Mutating a nanobody against a bacterial polyketide cyclase

The target, a bacterial polyketide cyclase, had this sequence: MASIVREIIVDAPPESVWATVGDFAGGAQRIAPGVFVDCRVEEGDVRALMFADGKIVRERLIARDEQSRRIVWGWLGDEVTHDNTSMQVFAEGEGRSRLVWIHDTLPDELGAWLAAAMDHLVPVFQQTLATEAKPT

The starting binder, a nanobody (VHH), had this one: EVQLLESGGGEVQPGGSLRLSCAASGFTIGDYASSWYRQAPGKQREWVSHINEEGDTRFAESVKGRFTISRDNAKNTLYLQMSSLRAEDTAVYYCARPSSNFFFGLDVWGQGTLVTVKP

Folding the sequences together gives this model.
């Protein structure tokens, strides 16, 4: 199983980061608007995410816990035999947060591609989550 | 160098029509998916429509049935045909090219063209 962990320090308080990260229906478009261009909620706690190239990926919500600020979902599709993706928000002090992002995925061949995708998105999430926390 | 250049924006009355153009240079537009985005004042940029390499199209729910997307490979140009325009369609419209890795998002943007629908 490919297991990939990234930790992101965000210049925003945990409640603000969680308001985006924990929003299964709308958070993806806000966290990475150039990557996720549409999201539709379907039956069975499923979201259909459209990417900028028109590819659609479906994901099922597995767990969401307000107290621990943890959300877990998994890809539904023939390209994976198993996927468990989590994000959890921790206080880092001084109005900052630590976002822990974990992918546990089969087949193992996806690991390098997922790691590259996650590395590309780390700075995107860091910037957008700090921006989303600010009032207009 | 790879560039996208939008044109065709302007002022229009509610219910009117406009056609936006996006001229591509430095690459062949038919080899990529292509998208339209818009950004209204004080709002986040939102996806409007895309056309993939095979010609399949998709639209945001807010514009479905009113907008169409096409390209002319001979002119290396993407189009957005807008009809039944409403005040909430007022925005700067951008064309964009996505990366071949869908997690990397968009790799080329145009400078935008302003569409104003008078109240």
């Amino acid at each position: 199983m490919a297991s990939i962990v990234r930790e992101i320090i965000v210049d925003a308080p945990p409640e603000s980061v969680w308001a985006t990260v924990g929003d299964f229906a709308g958070g993806a478009q806000r966290i990475a608007p150039g990557v996720f261009v549409d999201c539709r909620v379907e039956e069975g706690d499923v979201r259909a995410l459209m990417f900028a190239d028109g590819k659609i990926v479906r994901e099922r919500l597995i767990a969401r816990d307000e107290q621990s600020r943890r959300i877990v979902w998994g890809w539904l599709g023939d390209e994976v035999t198993h996927d468990n993706t989590s994000m959890q928000v921790f206080a880092e002090g001084e109005g900052r947060s630590r976002l822990v992002w974990i992918h546990d995925t089969l087949p193992d061949e996806l690991g390098a591609w997922l790691a590259a995708a996650m590395d590309h998105l780390v700075p995107v999430f860091q910037q957008t989550l700090a921006t989303e926390a600010k009032p207009t | 160098e790879v560039q996208l250049l939008e044109s065709g924006g302007g002022e229009v009355q509610p219910g009117g029509s406009l056609r936006l153009s996006c001229a591509a240079s430095g690459f062949t537009i038919g080899d990529y998916a292509s998208s339209w985005y818009r950004q209204a004042p004080g709002k986040q940029r939102e996806w409007v429509s895309h056309i993939n390499e095979e010609g399949d199209t998709r639209f945001a729910e807010s514009v479905k049935g009113r907008f169409t997307i096409s390209r002319d490979n001979a002119k290396n140009t993407l189009y957005l045909q807008m009809s039944s325009l409403r005040a909430e369609d007022t925005a700067v419209y951008y064309c964009a090219r996505p990366s071949s890795n869908f997690f990397f998002g968009l790799d080329v943007w145009g400078q935008g063209t302003l569409v104003t629908v008078k109240p």

Residues are numbered sequentially along each chain, without an antibody numbering scheme. The site on the target combined strand residues such as V37, R40, M50 and F51, a loop carrying A52 and D53, and a helical face bearing W113, A117, H120 and L121. At the start, the binder's framework residue W47 rested on the strands, its A33 and P98 met the loop, and its CDR3 residues F102, F103 and F104 reached the helical face.

All structures and outcomes came from computational prediction, and none was measured in a lab. Each candidate carried one mutation and was compared with the parent, the best design up to that point.

What R58F produced, in CDR2, was weaker predicted binding. The arginine had only brushed target G54 and I56, and the mutant could not be placed on the target with confidence. Such light contacts did not explain the loss. The starting design remained the parent.

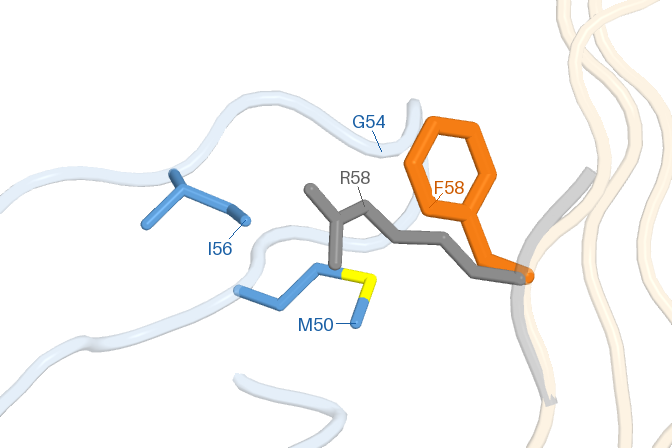
R58F is laid onto the parent's pose near target M50, G54 and I56, with the old side chain in gray, the new one in orange and target residues in blue. Only one of the repeated predictions is pictured each time, with dashes for its possible hydrogen bonds; the text counts only contacts that most of the models share.

P98Q, in CDR3, gave what was predicted to be a poorer binder than the parent. Proline had sat against target A52 and D53, while glutamine yielded no reliable model of the complex. Proline restricts the backbone, so a flexible replacement may have loosened the base of CDR3. P98 was kept.

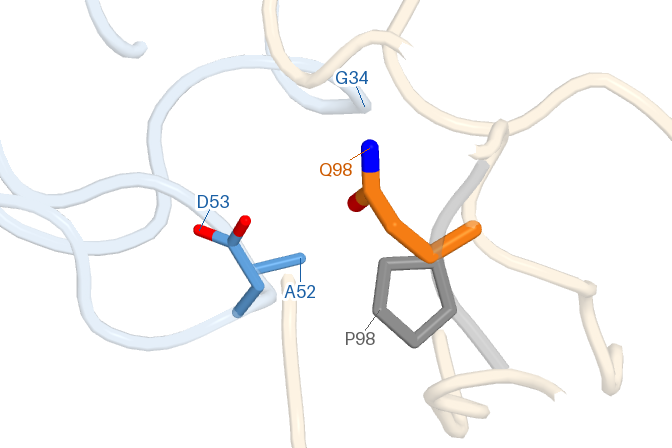
P98Q is shown with target G34, A52 and D53.

Introducing F102D lowered predicted binding. The phenylalanine had lain against target F51, K55 and W113, and the candidate's placement was uncertain. A short, charged aspartate is probably a poor partner for two aromatic rings, and the nearby target D53 may also have repelled it. The mutation was dropped.

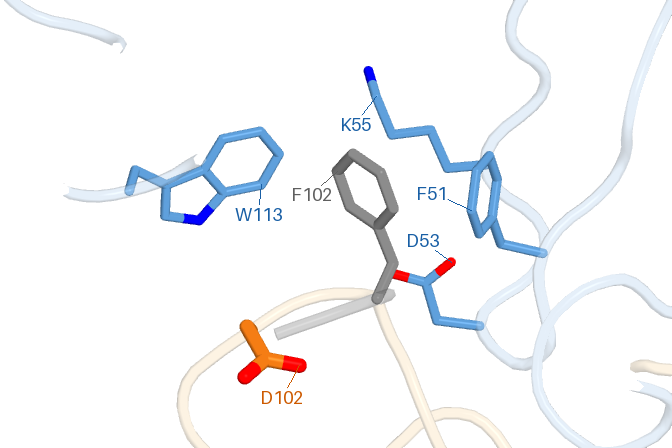
F102D is laid onto the parent's pose beside target F51, D53, K55 and W113.

Once A33R was made in CDR1, the binder was expected to grip the target more loosely. Alanine had fitted against target D53. Arginine can in principle pair with aspartate, but no dependable binding geometry emerged, perhaps because there was too little room for so long a side chain. Alanine stayed.

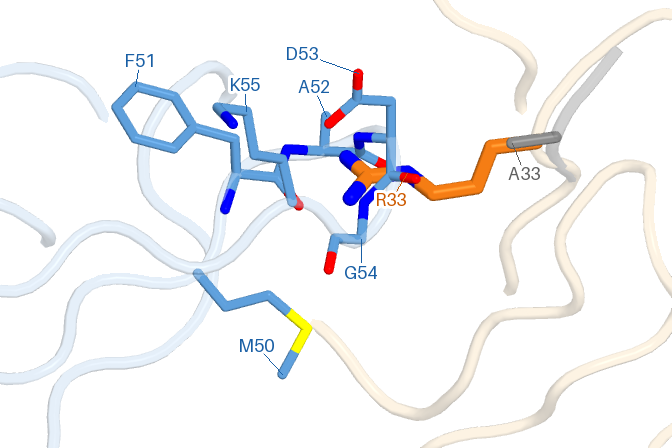
A33R is laid onto the parent's pose next to the target stretch from M50 to K55.

With L106Y, in CDR3, predicted affinity improved greatly over the parent. Leucine had contacted only target A52, whereas tyrosine also reached G34 and V37, suggesting that the larger ring covered this patch of small and nonpolar residues more fully. Elsewhere, binder H50 gained contact with target M50, and binder R58 formed a salt bridge with target D38, although it also approached the positive charge of target R40. Binder F103 lost its contact with target F36. The benefit may thus have come partly from a resettling of the whole interface. This candidate became the parent.

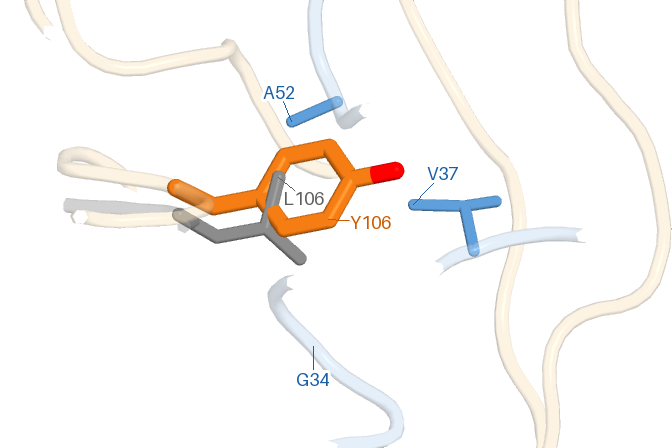
L106Y is shown with target G34, V37 and A52.

N101F, also in CDR3, was predicted to be strongly affinity-reducing. In this parent the asparagine had no consistent contact with the target, and phenylalanine added one with target H120. The contacts therefore did not explain the result, a reminder that touching more of the target need not improve a design. N101 was retained.

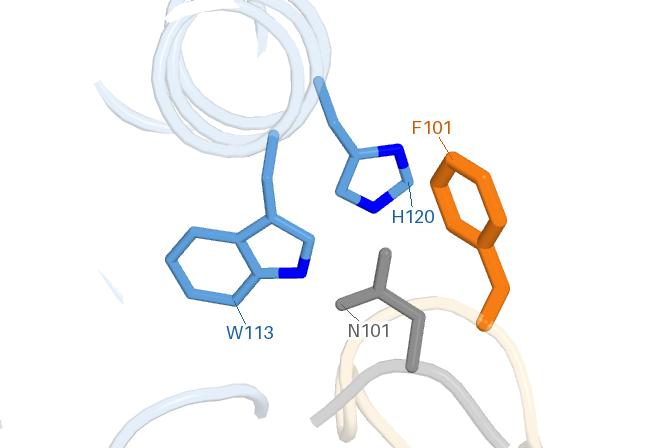
N101F is shown with target W113 and H120.

R58S produced much weaker predicted binding. The arginine now formed a salt bridge with target D38 and lay along target R40 and M50, despite sharing a charge with R40. The serine variant had no trustworthy placement. Serine is short and uncharged, so it presumably supplied neither the ion pair nor the packing. The parent was unchanged.

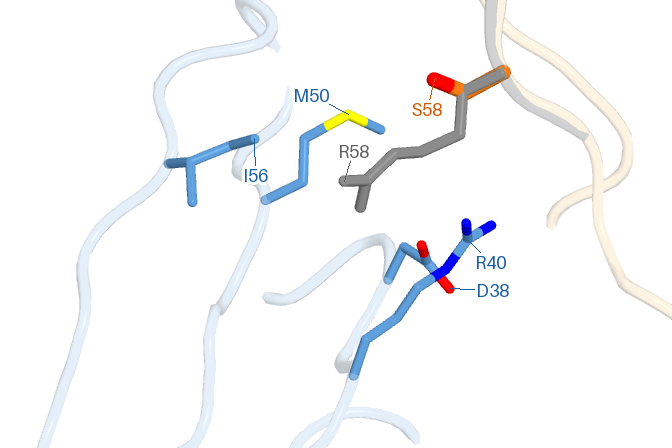
R58S is laid onto the parent's pose near target D38, R40, M50 and I56.

F102R gave a binder predicted to be better than the parent. Phenylalanine had touched target F51, K55 and W113, and arginine kept only the F51 contact, so packing alone did not account for the gain. One reading, consistent with the poor showing of aspartate here, is that the long side chain still reached F51 while its positive charge suited the neighbourhood of target D53, though this model showed no salt bridge between them. F102R was carried forward with L106Y.

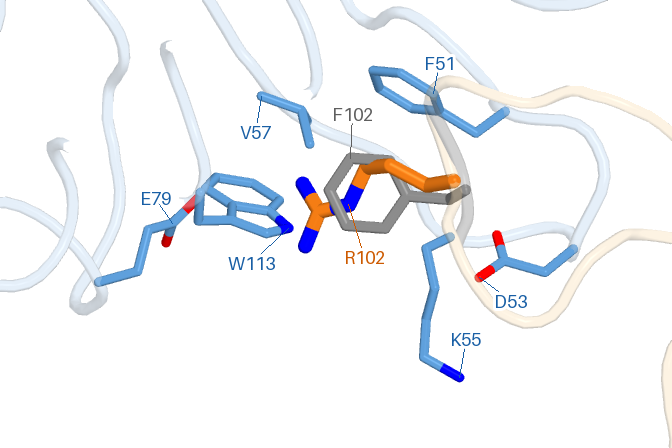
F102R is shown with target residues including F51, D53, K55 and W113.

Introducing G105Y in CDR3 sharply lowered predicted binding. Glycine had grazed target G34, V35 and A52, and with tyrosine the complex could not be modelled reliably. There may have been no space for a side chain, or the loop may have needed a backbone shape that only glycine adopts easily. The candidate was set aside.

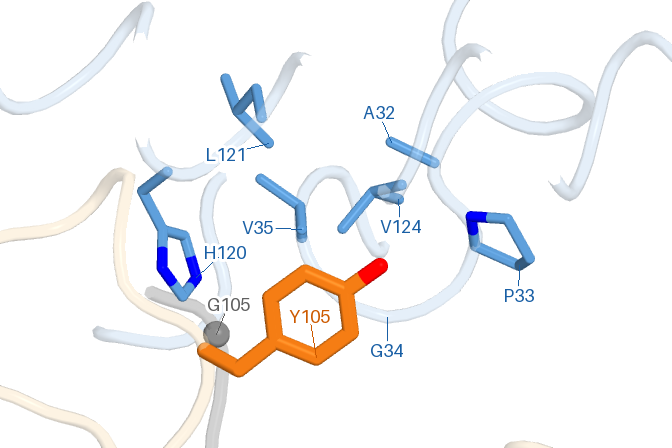
G105Y is shown with target residues including G34, V35, H120 and L121.

Once S35V was made in CDR1, the modelled grip became far looser. Serine had made only glancing contact with target A52, and valine pressed against it. Binder H50 gained packing and a hydrogen bond with the same alanine, and binder N101 met target W113. However, binder P98 left target A52, binder W47 left target D38, and the backbone of binder F59 lost its hydrogen bond to target R40. The branched valine may have gained its contact at the expense of the wider fit. S35 stayed.

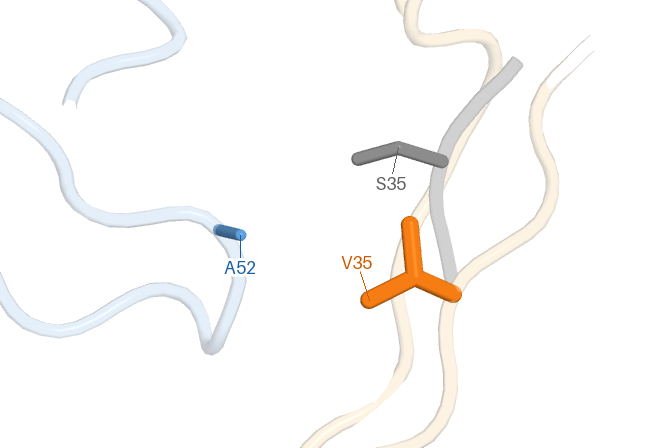
S35V is shown with target A52.

With F59W, in CDR2, predicted affinity stayed about level with the parent's. Both residues hydrogen-bonded to target R40 through the backbone, which probably explained why the side chain mattered little. Binder H50 traded its contacts with target D53 and G54 for a hydrogen bond to the backbone of target A52, and binder R58 added packing against target D38. These shifts brought no clear advantage, and the parent stood.

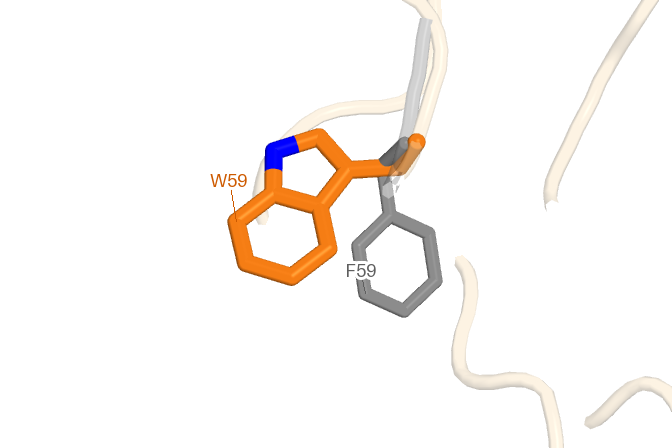
F59W is shown with no target residue close enough to be drawn.

P98I was computed to be strongly affinity-reducing. Isoleucine touched target A52 and D53 just as proline had, and binder R102 gained packing and a salt bridge with D53. Across the interface, though, binder W47 lost its contacts with target V37, D38 and M50. Together with P98Q, this suggested that proline held CDR3 in a shape that let the rest of the binder seat properly. The mutation was not kept.

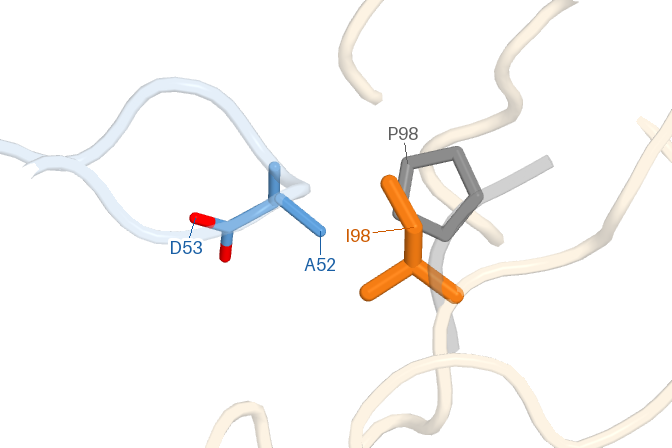
P98I is shown with target A52 and D53.

What G105S produced was far weaker predicted binding. Glycine's light touch on target G34, V35 and A52 gave way to a complex of uncertain geometry. Because serine is small, the bulk of tyrosine was probably not the whole reason for the earlier loss at this position. Glycine remained.

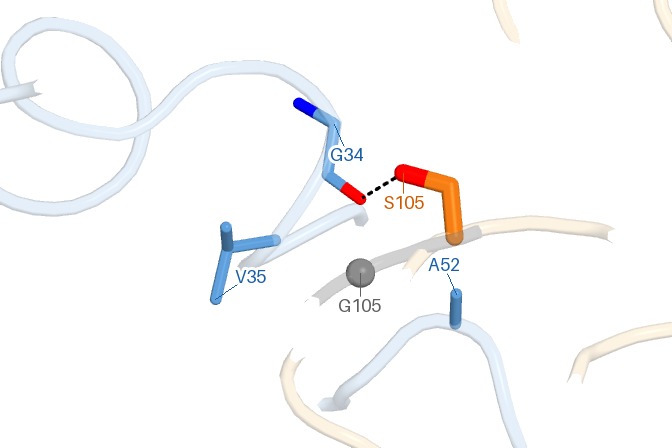
G105S is shown with target G34, V35 and A52.

R102G made for a poorer predicted binder than the parent. Arginine had rested on target F51, whereas glycine merely skimmed target A52 and D53. This fitted the idea that the position needed a side chain long enough to reach F51, and glycine may also have made the loop too flexible. R102 was retained.

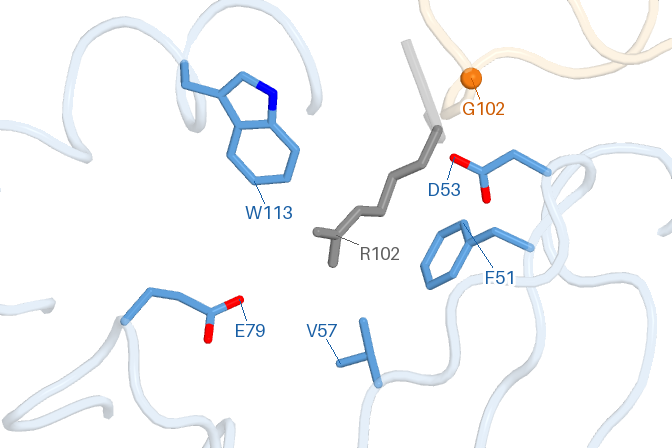
R102G is shown with target residues including F51, D53 and W113.

Introducing R58Y lowered predicted binding by a wide margin. Tyrosine kept contact with target M50 and reached I56, but gave up the salt bridge with target D38 and the packing against R40. A new salt bridge between binder R102 and target D53 did not make up the difference. Phenylalanine, serine and tyrosine had all fared worse at binder position 58, pointing to a need for arginine's combination of reach and charge. The parent stayed as it was.

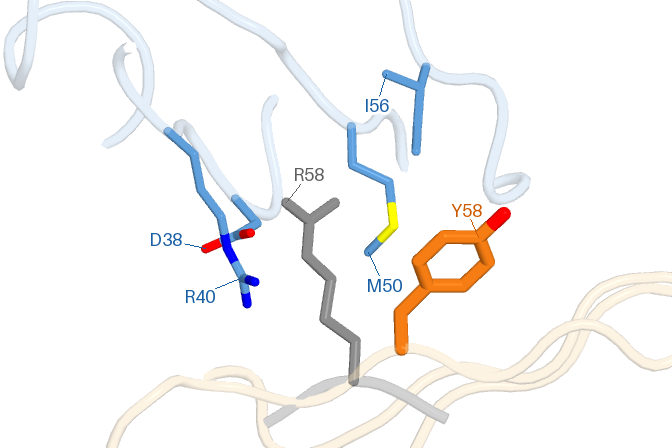
R58Y is shown with target D38, R40, M50 and I56.

Once G105A was made, the binder was expected to hold the target far more loosely. Where glycine had lain just within reach of target G34, V35 and A52, alanine left no convincing bound arrangement. Even a methyl group seemed too much, although crowding and backbone strain could not be told apart. This candidate was discarded.

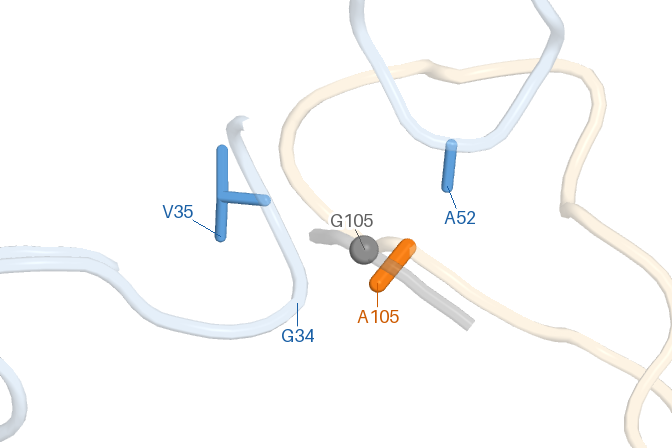
G105A is shown with target G34, V35 and A52.

With F59Q, predicted affinity was roughly retained. The backbone hydrogen bond to target R40 survived, and binder H50 and R58 shifted their contacts as they had with F59W. That a polar amide and a large aromatic ring behaved alike supported the view that this residue contributed through its main chain. The parent kept F59.

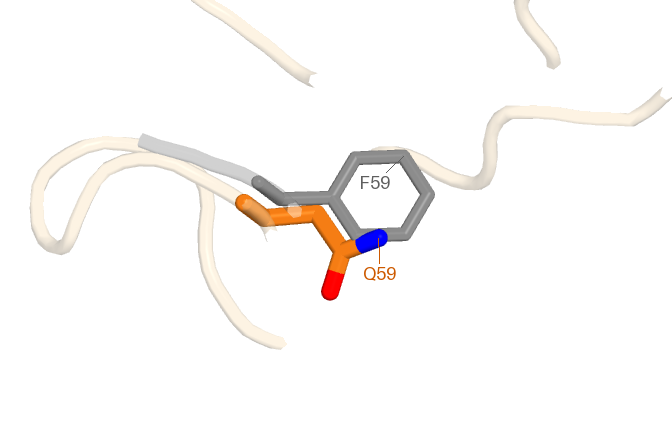
F59Q is shown without target residues, none being near enough to draw.

F104H, in CDR3, was predicted to be affinity-enhancing. Phenylalanine had leaned on target H120, and histidine preserved that contact while adding a hydrogen bond to it. A flat ring with polar nitrogens plausibly suited a histidine partner better than a purely nonpolar one. Binder R102 also gained contact with target D53. Binder H50 and R58 rearranged as in the neutral F59 candidates, so those shifts alone were unlikely to explain the gain. The mutation was carried forward.

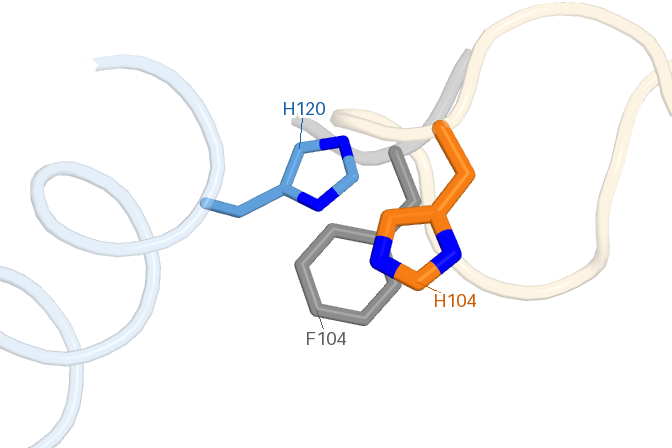
F104H is shown with target H120.

The best design overall was L106Y/F102R/F104H. It was predicted to bind far better than the start, and its interface was modelled with confidence.

Its sequence was: EVQLLESGGGEVQPGGSLRLSCAASGFTIGDYASSWYRQAPGKQREWVSHINEEGDTRFAESVKGRFTISRDNAKNTLYLQMSSLRAEDTAVYYCARPSSNRFHGYDVWGQGTLVTVKP

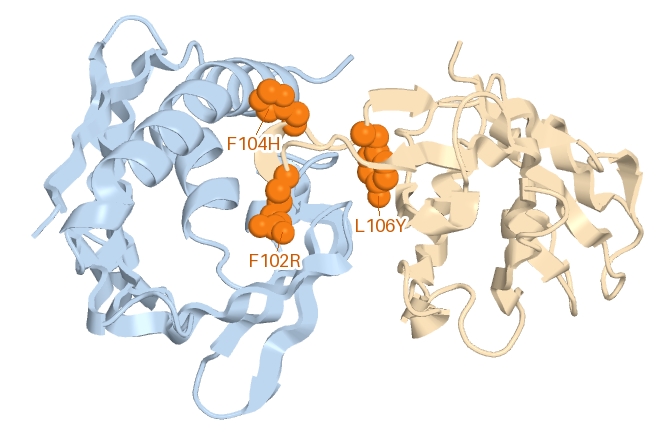
The whole final complex is shown with the target in pale blue, the binder in pale orange and the side chains of L106Y/F102R/F104H as orange spheres.

For this target, the predictions favored a CDR3 that matched each patch of the site: a tyrosine at binder position 106 to cover target V37 and A52, a hydrogen-bonding ring at 104 to meet target H120, and a long, positive side chain at 102, which in the final model lay against target F51 and K55 and formed a salt bridge with D53. In CDR2 they favored arginine at 58, paired with target D38. Binder F103 covered target F51, W113, A117 and L121, and binder W47 covered target V37, D38 and M50, but neither was mutated, so their importance was inferred from contacts alone.

The predictions also favored keeping binder G105 and P98, which probably shaped CDR3, along with the small A33 and S35 facing the target's A52 and D53 loop. Binder position 59, which bonded through its backbone, tolerated both replacements tried. The changes to avoid in the binder were adding a side chain at 105, replacing the proline at 98, adding bulk at 33, 35 or 101, removing the charge at 58, and putting an acidic or very small residue at 102.